A tryptophan near the start of the target chain is the landmark of this site: a broad aromatic face beside an exposed strand, with a proline-rich loop not far away. The target is the endoribonuclease YbeY from a Chloroflexota bacterium, possibly one domain of it, and the binder is an 87-residue minibinder. Structures and changes in binding here are all computed; none is measured.

Target sequence: MTPVVVQISRWGPAALASGVDLERLRRTLQTGARLTEVRQDALTVLTLTSDDHVREYNRRYRGIDEPTDVLAFASQERPKDQRFQAPPGTEHWLGDIVISLQRARAQARAAGHPVEEELRMLAVHGFLHLLGYDHANDADERRMTALTQRILEAG
Starting binder sequence: MPIYLHKNPGDTPKLYVLPGFDSGETDDAAGNTRTIFTLEKDGDEQTLTVRIRTKSEENPEGVEKVERFRVIPTDNPYVQDAIPLDQ

Co-folded model of the target and the binder:
């Protein structure tokens, strides 16, 4: 069984200097792929970046000019700005998970746990969104939360 | 990804860019290759520098390759031409 391919990128000075354990994040997403039985050769890109960059992603894809802590964009999702073109050869990727490191650090501080723990939580959440999990109602939210906890404990 | 350099044999490389991004890095899935992108403006000129460090058993600290490109705008702000500069 071949694990899901996870590529990690970092953009912006704070993200580049972060000191975050990227291998731990990679393993967490690989565990998530195993527990959710994602097909092999599915590529997921995790991007750690700033509020400003998350806002640009949100604006381009959703037409919403607001930052947030995590975004997930499936590869088949069409961006709101039609001039935006996905790079060639990415059509079979699962998609992108984009995290604001600034918000993750603030949320970790408020919660009293390390930023790596917050990043793992956000990454798993975004990953499950790529797979089609949602929280449109209370039952879906509980299911997604329970699965998130299982992934975090196993990886 | 905010910046993606696509090399297509026989054609000018294309730079797929999300405006507002100027520097970053990515690893390949195996963790052996680290690529650093720097996009700089100098007046009307825009240059992309790509630093690629590849680790191996033979070179555990990695071997670095540097590529530089002149970035030429197109009618689409998300897709630009990347003309290799002399190395």
């Amino acid at each position: 069984m071949t694990p899901v391919v996870v590529q990690i990128s970092r953009w912006g000075p704070a993200a580049l200097a972060s000191g975050v354990d990227l291998e731990r994040l990679r393993r967490t997403l690989q565990t998530g792929a195993r527990l959710t039985e994602v097909r092999q050769d599915a590529l997921t890109v995790l991007t750690l970046t700033s509020d400003d960059h998350v806002r640009e992603y949100n604006r381009r894809y959703r037409g919403i000019d607001e930052p947030t802590d995590v975004l997930a964009f499936a590869s088949q999702e069409r961006p709101k700005d039609q001039r935006f073109q996905a790079p060639p050869g990415t059509e079979h990727w699962l998609g992108d998970i984009v995290i604001s490191l600034q918000r993750a650090r603030a949320q970790a501080r408020a919660a009293g746990h390390p930023v790596e723990e917050e990043l793992r939580m956000l990454a798993v959440h975004g990953f499950l969104h790529l797979l089609g999990y949602d929280h449109a109602n209370d039952a879906d939210e509980r299911r997604m939360t329970a699965l998130t906890q299982r992934i975090l404990e196993a990886g | 990804m905010p910046i993606y350099l696509h090399k297509n044999p026989g054609d000018t490389p294309k730079l797929y860019v999300l405006p507002g991004f100027d520097s970053g890095e990515t690893d390949d899935a195996a963790g052996n290759t680290r690529t650093i992108f720097t996009l700089e403006k100098d007046g009307d000129e825009q240059t992309l520098t790509v630093r690629i460090r590849t680790k191996s058993e033979e070179n555990p600290e990695g071997v670095e390759k540097v590529e530089r490109f002149r970035v030429i705008p197109t009618d689409n702000p998300y897709v630009q031409d990347a003309i290799p500069l002399d190395q």

The landmark is the target's W11. In the starting model, the binder's strand 3 runs along the target's strand from V5 to G12, with binder E25 paired to target R10 and binder D27 to target I8. Binder Y16 lies over the target loop Q85 to P88, and binder L18 sits near target Y57 and R60.

The first candidate carries two mutations, H to N at position 6 and S to D at position 23. H6, on strand 1, rests against target P88; S23, in a loop, pairs backbone to backbone with target G12. For binding to the target, the pair is predicted to be harmful. The model gives no trustworthy placement for either new residue. Asparagine offers proline less surface than histidine does, which may contribute, but the two mutations can't be separated.

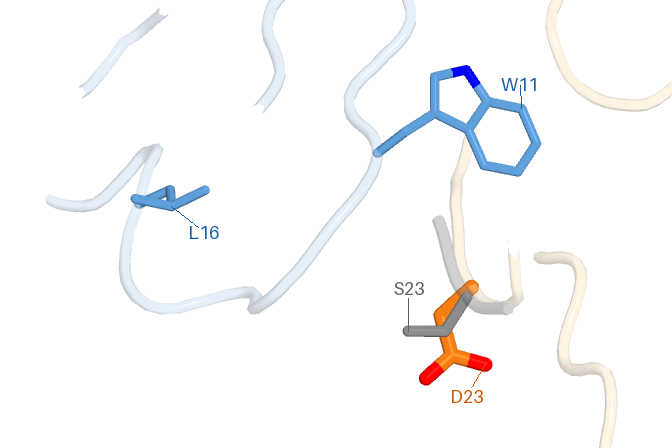
Close-up of S to D at binder position 23, old side chain gray and new one orange, with target residues W11 and L16 in blue. Only one of the repeated predictions is pictured each time, with dashes for its possible hydrogen bonds; the text counts only contacts that most of the models share.

The next candidate, again from the starting design, has one mutation, F to A at position 37. F37 sits on strand 4 with its ring against target W11. When you put alanine there, predicted affinity for the target falls. The new residue has no reliable pose. The likely loss is aromatic surface, since alanine is too small to cover a tryptophan.

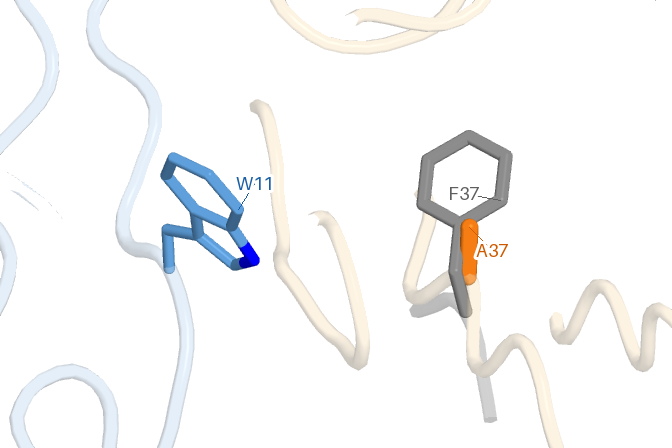
Close-up of F to A at binder position 37, with target residue W11.

Now three loop mutations go in together: L to D at 18, D to S at 22 and S to D at 23. L18 lies against target Y57 and R60, D22 has no steady contact, and S23 keeps its backbone pairing with G12. After these changes, the binder is predicted to hold on to the target more tightly than the starting design does. D18 now forms a salt bridge with R60 and a hydrogen bond to H53, S22 only grazes W11, and D23 keeps the G12 pairing. Elsewhere, binder Y78 gains hydrogen bonds to target E56 and R59, while F21 loses H53 and Y57. An acid facing an arginine probably suits this spot better than leucine, though the three mutations arrive as a set. All three are carried forward in the best design so far.

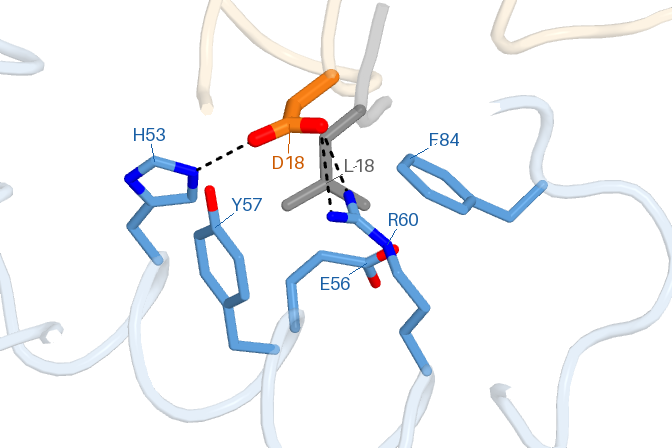
Close-up of L to D at binder position 18, with target residues H53, E56, Y57, R60 and F84.

The next candidate changes M to F at 1, N to S at 76 and Y to N at 78. M1 packs on target W93 and its backbone bonds to Y57 and D96. N76 reaches the backbone of R83. Y78 bonds to E56, R59 and D81 and covers R60, D81, R83 and F84. Built from the best design so far, this variant is predicted to be the weaker binder. F1 gains P87 and T90, and S76 adds Q85, but N78 keeps only F84 and a bond to the backbone of Q85. The lost tyrosine ring is a plausible cause, not an isolated one.

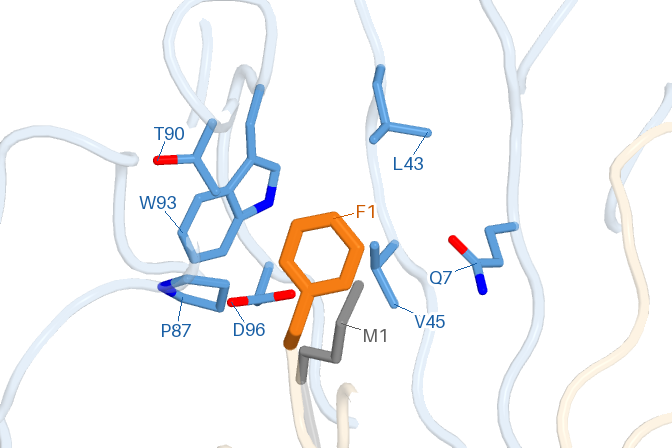
Close-up of M to F at binder position 1, with target residues Q7, L43, V45, P87, T90, W93 and D96.

Two mutations follow: G to Y at 31, a loop residue that just brushes target R26, and V to S at 79, a strand 7 residue packed on target Q85. On the target, the pair is a probable impairment, and a large one by prediction. Neither new side chain can be placed with confidence. A bulky tyrosine in place of glycine may not fit, but serine's share is unknown.

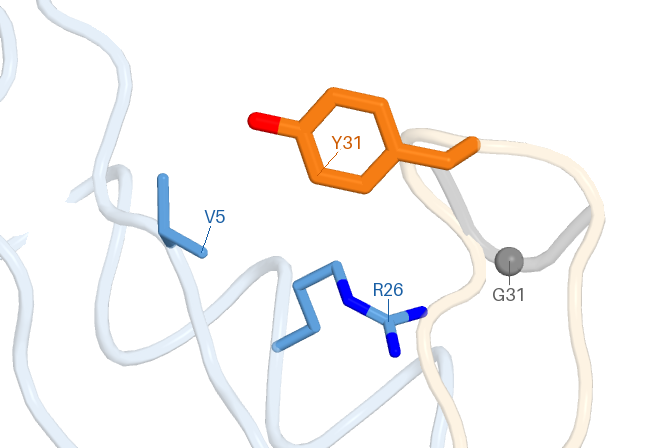
Close-up of G to Y at binder position 31, the variant laid onto the earlier design's pose, with target residues V5 and R26.

This candidate pairs P to L at 2 with D to N at 23. P2 touches target S9, T47 and H53; D23 holds its backbone pairing with G12. With both in place, the predicted hold of the binder on the target loosens greatly. The model settles on no dependable position for L2 or N23, and the contacts don't show which matters more.

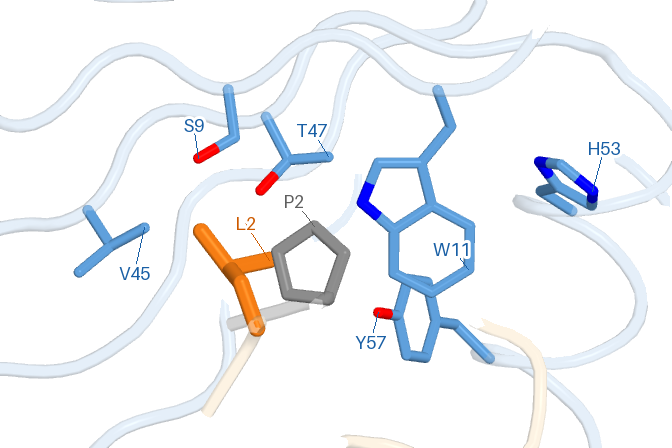
Close-up of P to L at binder position 2, with target residues S9, W11, V45, T47, H53 and Y57.

Next come M to I at 1 and Y to F at 16. M1 packs on target W93 and bonds through its backbone to Y57 and D96, while Y16, on strand 2, spreads over Q85, A86, P87 and P88. For binding to the target, the pair is predicted to be very harmful. Both new residues lack a credible pose. Phenylalanine keeps the ring and loses only the hydroxyl, so the size of the drop stays unexplained.

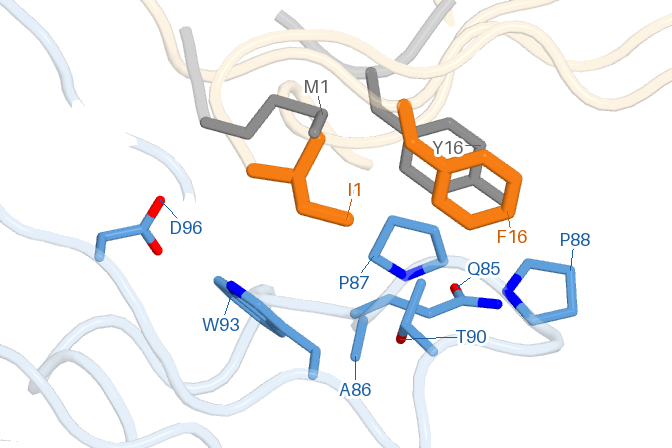
Close-up of M to I at binder position 1 and Y to F at 16, with target residues Q85, A86, P87, P88, T90, W93 and D96.

A single mutation now, G to E at position 24. This glycine opens strand 3 and lies lightly against target R10. When you put glutamate there, predicted affinity for the target falls sharply, with no convincing placement for the new side chain. Opposite charges should attract, so charge alone doesn't explain it; the added bulk is the likelier problem.

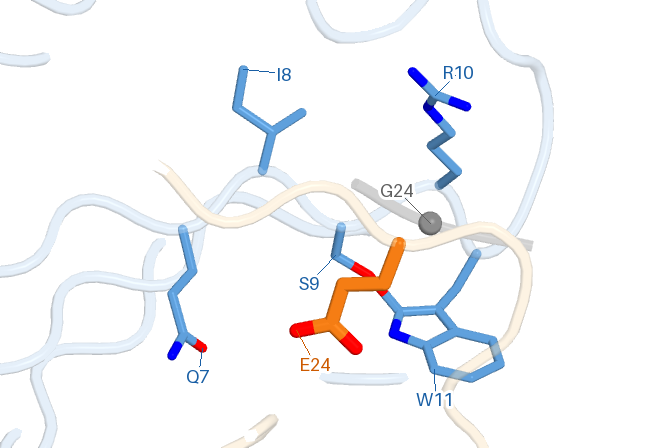
Close-up of G to E at binder position 24, with target residues Q7, I8, S9, R10 and W11.

Three mutations share the next candidate: Y to K at 4, Y to R at 16 and E to Q at 25. Y4 packs on target P87, Y16 covers Q85 to P88, and E25 pairs with R10 through both backbone and salt bridge. After them, the binder is predicted to hold on to the target far more loosely than the best design so far does. None of the three new residues settles into a reliable pose. Two aromatic rings and one useful negative charge disappear at once, so the blame can't be divided.

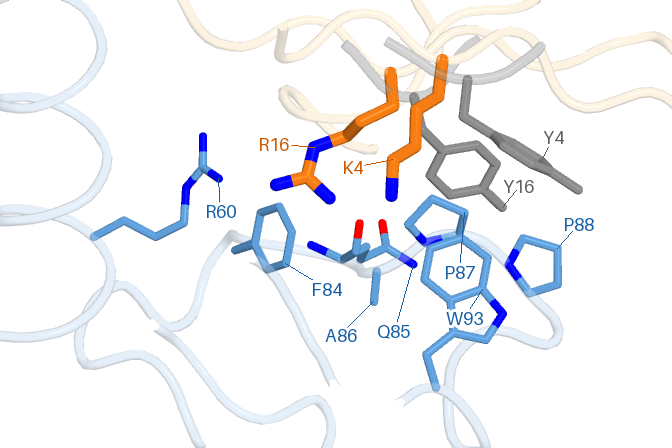
Close-up of Y to R at binder position 16 and Y to K at 4, the variant laid onto the earlier design's pose, with target residues R60, F84, Q85, A86, P87, P88 and W93.

On strand 3, D to N at 28 comes with A to V at 29. Both old residues make backbone hydrogen bonds to target R26, and A29 also packs on V5. Built from the best design so far, this variant is predicted to be much the stronger binder. N28 now packs on Q7 and V29 on R26. Binder M1 reaches P87, P2 reaches V45 and P19 reaches R60, while D18 gives up its bond to H53. Valine's larger nonpolar surface may help, but the two mutations aren't separated. Both are carried forward.

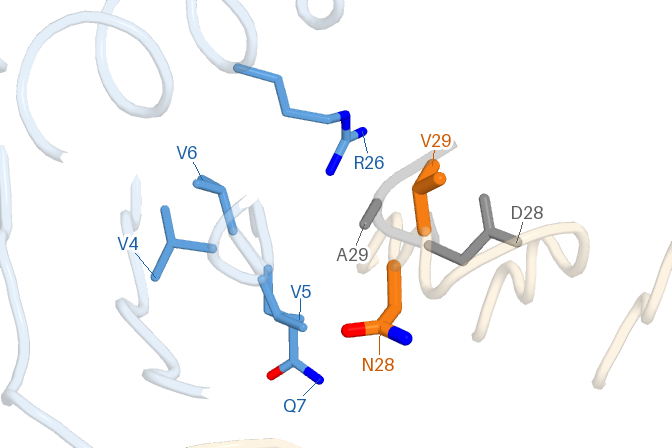
Close-up of A to V at binder position 29 and D to N at 28, with target residues V4, V5, V6, Q7 and R26.

The next candidate combines Y to N at 16, T to V at 26 and V to Y at 79. Y16 covers target Q85 to P88, T26 packs on Q7 and S9 and bonds to S9, and V79 packs on Q85. On the target, this is a probable impairment, predicted to be large. N16 touches only F84, V26 keeps its packing but not its hydrogen bond, and Y79 merely skims R83. Losing the ring over the proline loop is a reasonable suspect among three.

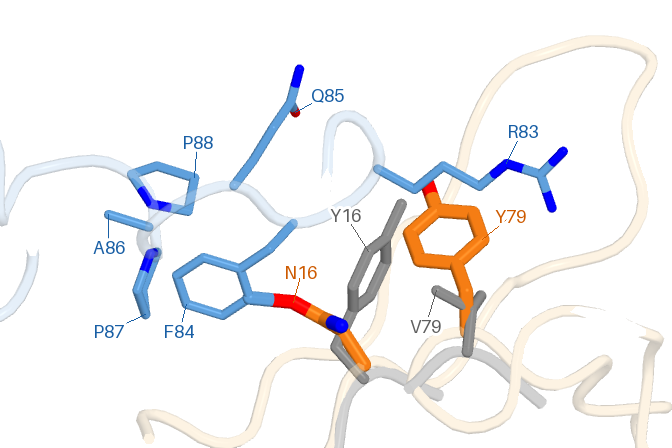
Close-up of Y to N at binder position 16 and V to Y at 79, with target residues R83, F84, Q85, A86, P87 and P88.

One mutation, D to L at position 27. D27 sits mid-strand, pairs by backbone with target I8 and makes a salt bridge with R26. With leucine, the predicted hold of the binder on the target loosens greatly. L27 keeps the backbone pairing and packs on L22, but the salt bridge is gone. Lost charge opposite an arginine is the likely reason.

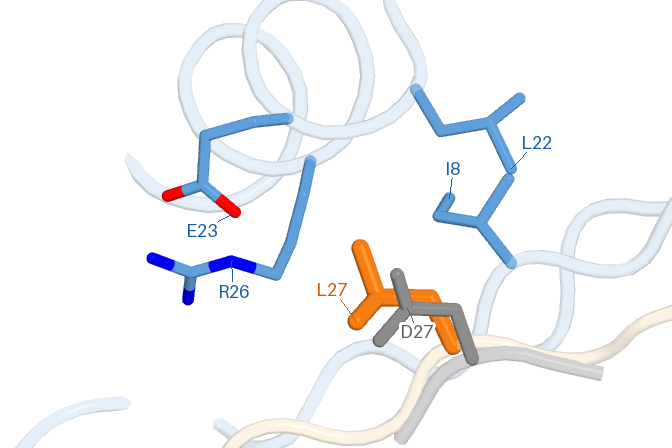
Close-up of D to L at binder position 27, with target residues I8, L22, E23 and R26.

The same aspartate, with the same contacts, now goes from D to V at position 27. For binding to the target, valine is predicted to be harmful, though less severely than leucine. The backbone pairing with I8 survives and the salt bridge with R26 again does not, which fits the same inference about charge.

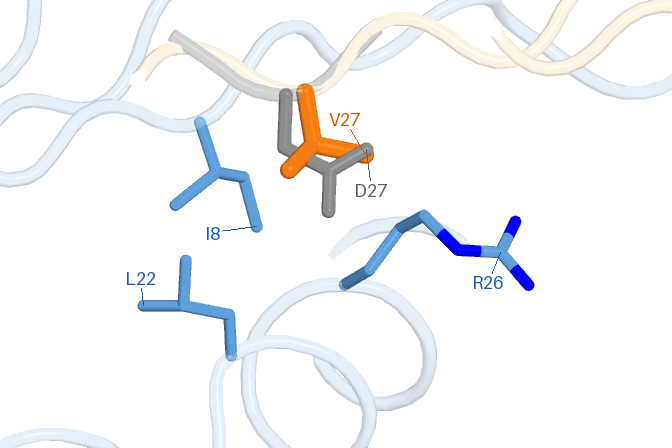
Close-up of D to V at binder position 27, with target residues I8, L22 and R26.

Next, P to A at 2 joins D to S at 23. In the best design so far, P2 packs on target L43, V45, P87 and W93, and D23 pairs with G12. When you put both into the binder, predicted affinity for the target falls steeply. A2 makes only glancing contacts. S23 now pairs with R10 and E25 with I8, so E25 loses its salt bridge with R10. Alanine's smaller surface may matter, but so may the changed strand pairing.

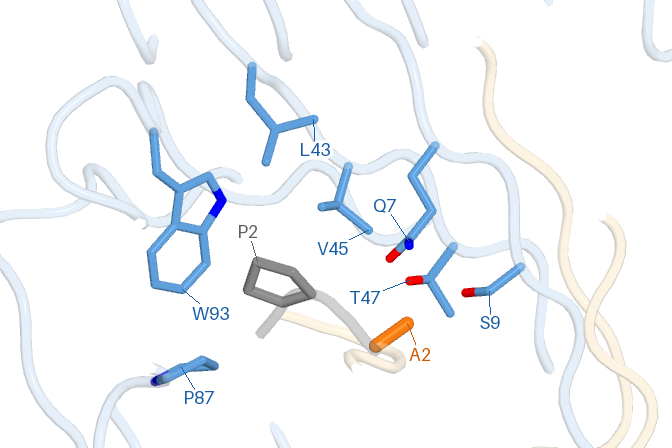
Close-up of P to A at binder position 2, with target residues Q7, S9, L43, V45, T47, P87 and W93.

Position 2 changes again, P to R, together with N to L at 28, where N28 packs on target Q7. After these two, the binder is predicted to hold on to the target more loosely than the best design so far does. R2 keeps V45 and W93 and gains a salt bridge with D96, but loses L43 and P87; L28 packs on V5 and Q7. The new contacts look favorable, so they don't explain the result.

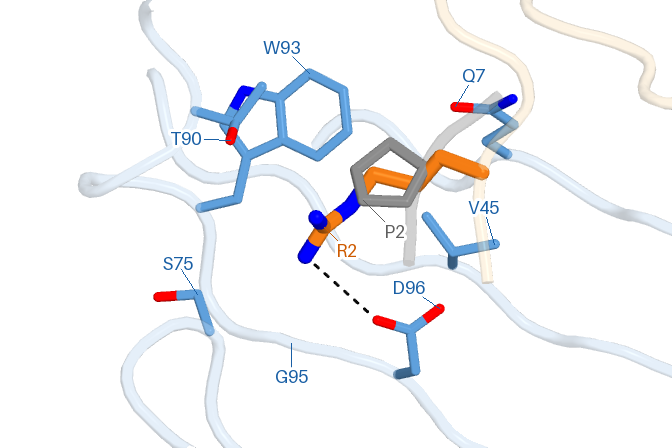
Close-up of P to R at binder position 2, with target residues Q7, V45, S75, T90, W93, G95 and D96.

A lone mutation, F to P at position 21, tests the loop beside the landmark, where F21 packs on target W11. Built from the best design so far, this variant is predicted to be the stronger binder. P21 still packs on W11 and adds H53; binder N28 gains a hydrogen bond to Q7, while P19 loses R60. Proline is compact but still nonpolar, which may suit this spot. It is carried forward.

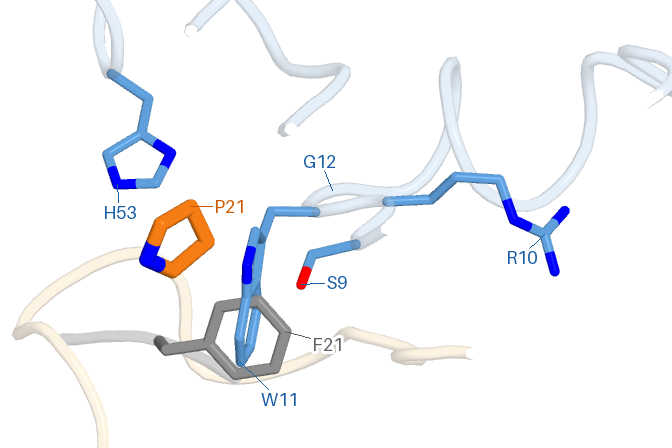
Close-up of F to P at binder position 21, with target residues S9, R10, W11, G12 and H53.

This is the best design overall, predicted to bind far better than the starting one. It carries D18, P21, S22, D23, N28 and V29.

Final binder sequence: MPIYLHKNPGDTPKLYVDPGPSDGETDNVAGNTRTIFTLEKDGDEQTLTVRIRTKSEENPEGVEKVERFRVIPTDNPYVQDAIPLDQ

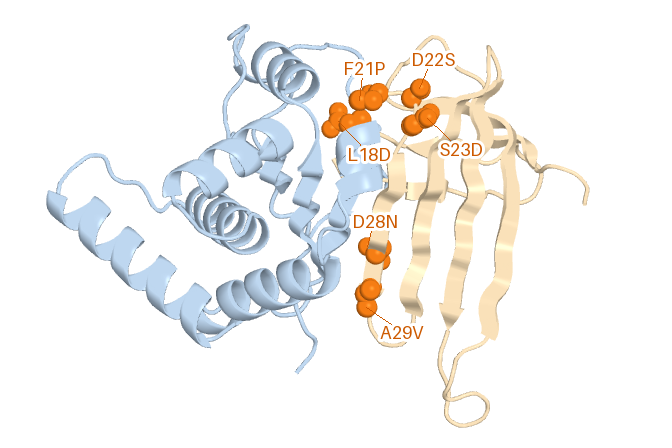
The whole final complex, target pale blue and binder pale orange, with side chains that differ from the start as orange spheres.

The predictions favor a binder strand paired along target I8 to G12, with acids facing the arginines. D27 opposite R26 has the clearest support: leucine and valine each fail there alone. E25 opposite R10 and D18 opposite R60 fit the same pattern, but were tested only in groups. Around W11, they favor an aromatic at 37 and proline at 21, both tested singly. Glycine at 24 should stay small. N28 and V29 are favored as a pair.

Over the Q85 to P88 loop, tyrosine at 16 looks best kept: phenylalanine, arginine and asparagine all appear in weaker candidates, though always with other mutations. The same caution covers M1 and P2, which serve the nonpolar patch around V45, P87 and W93, and Y78 near R60 and F84. What the predictions advise against is removing the acid facing R26, shrinking the ring on W11, or adding bulk at 24.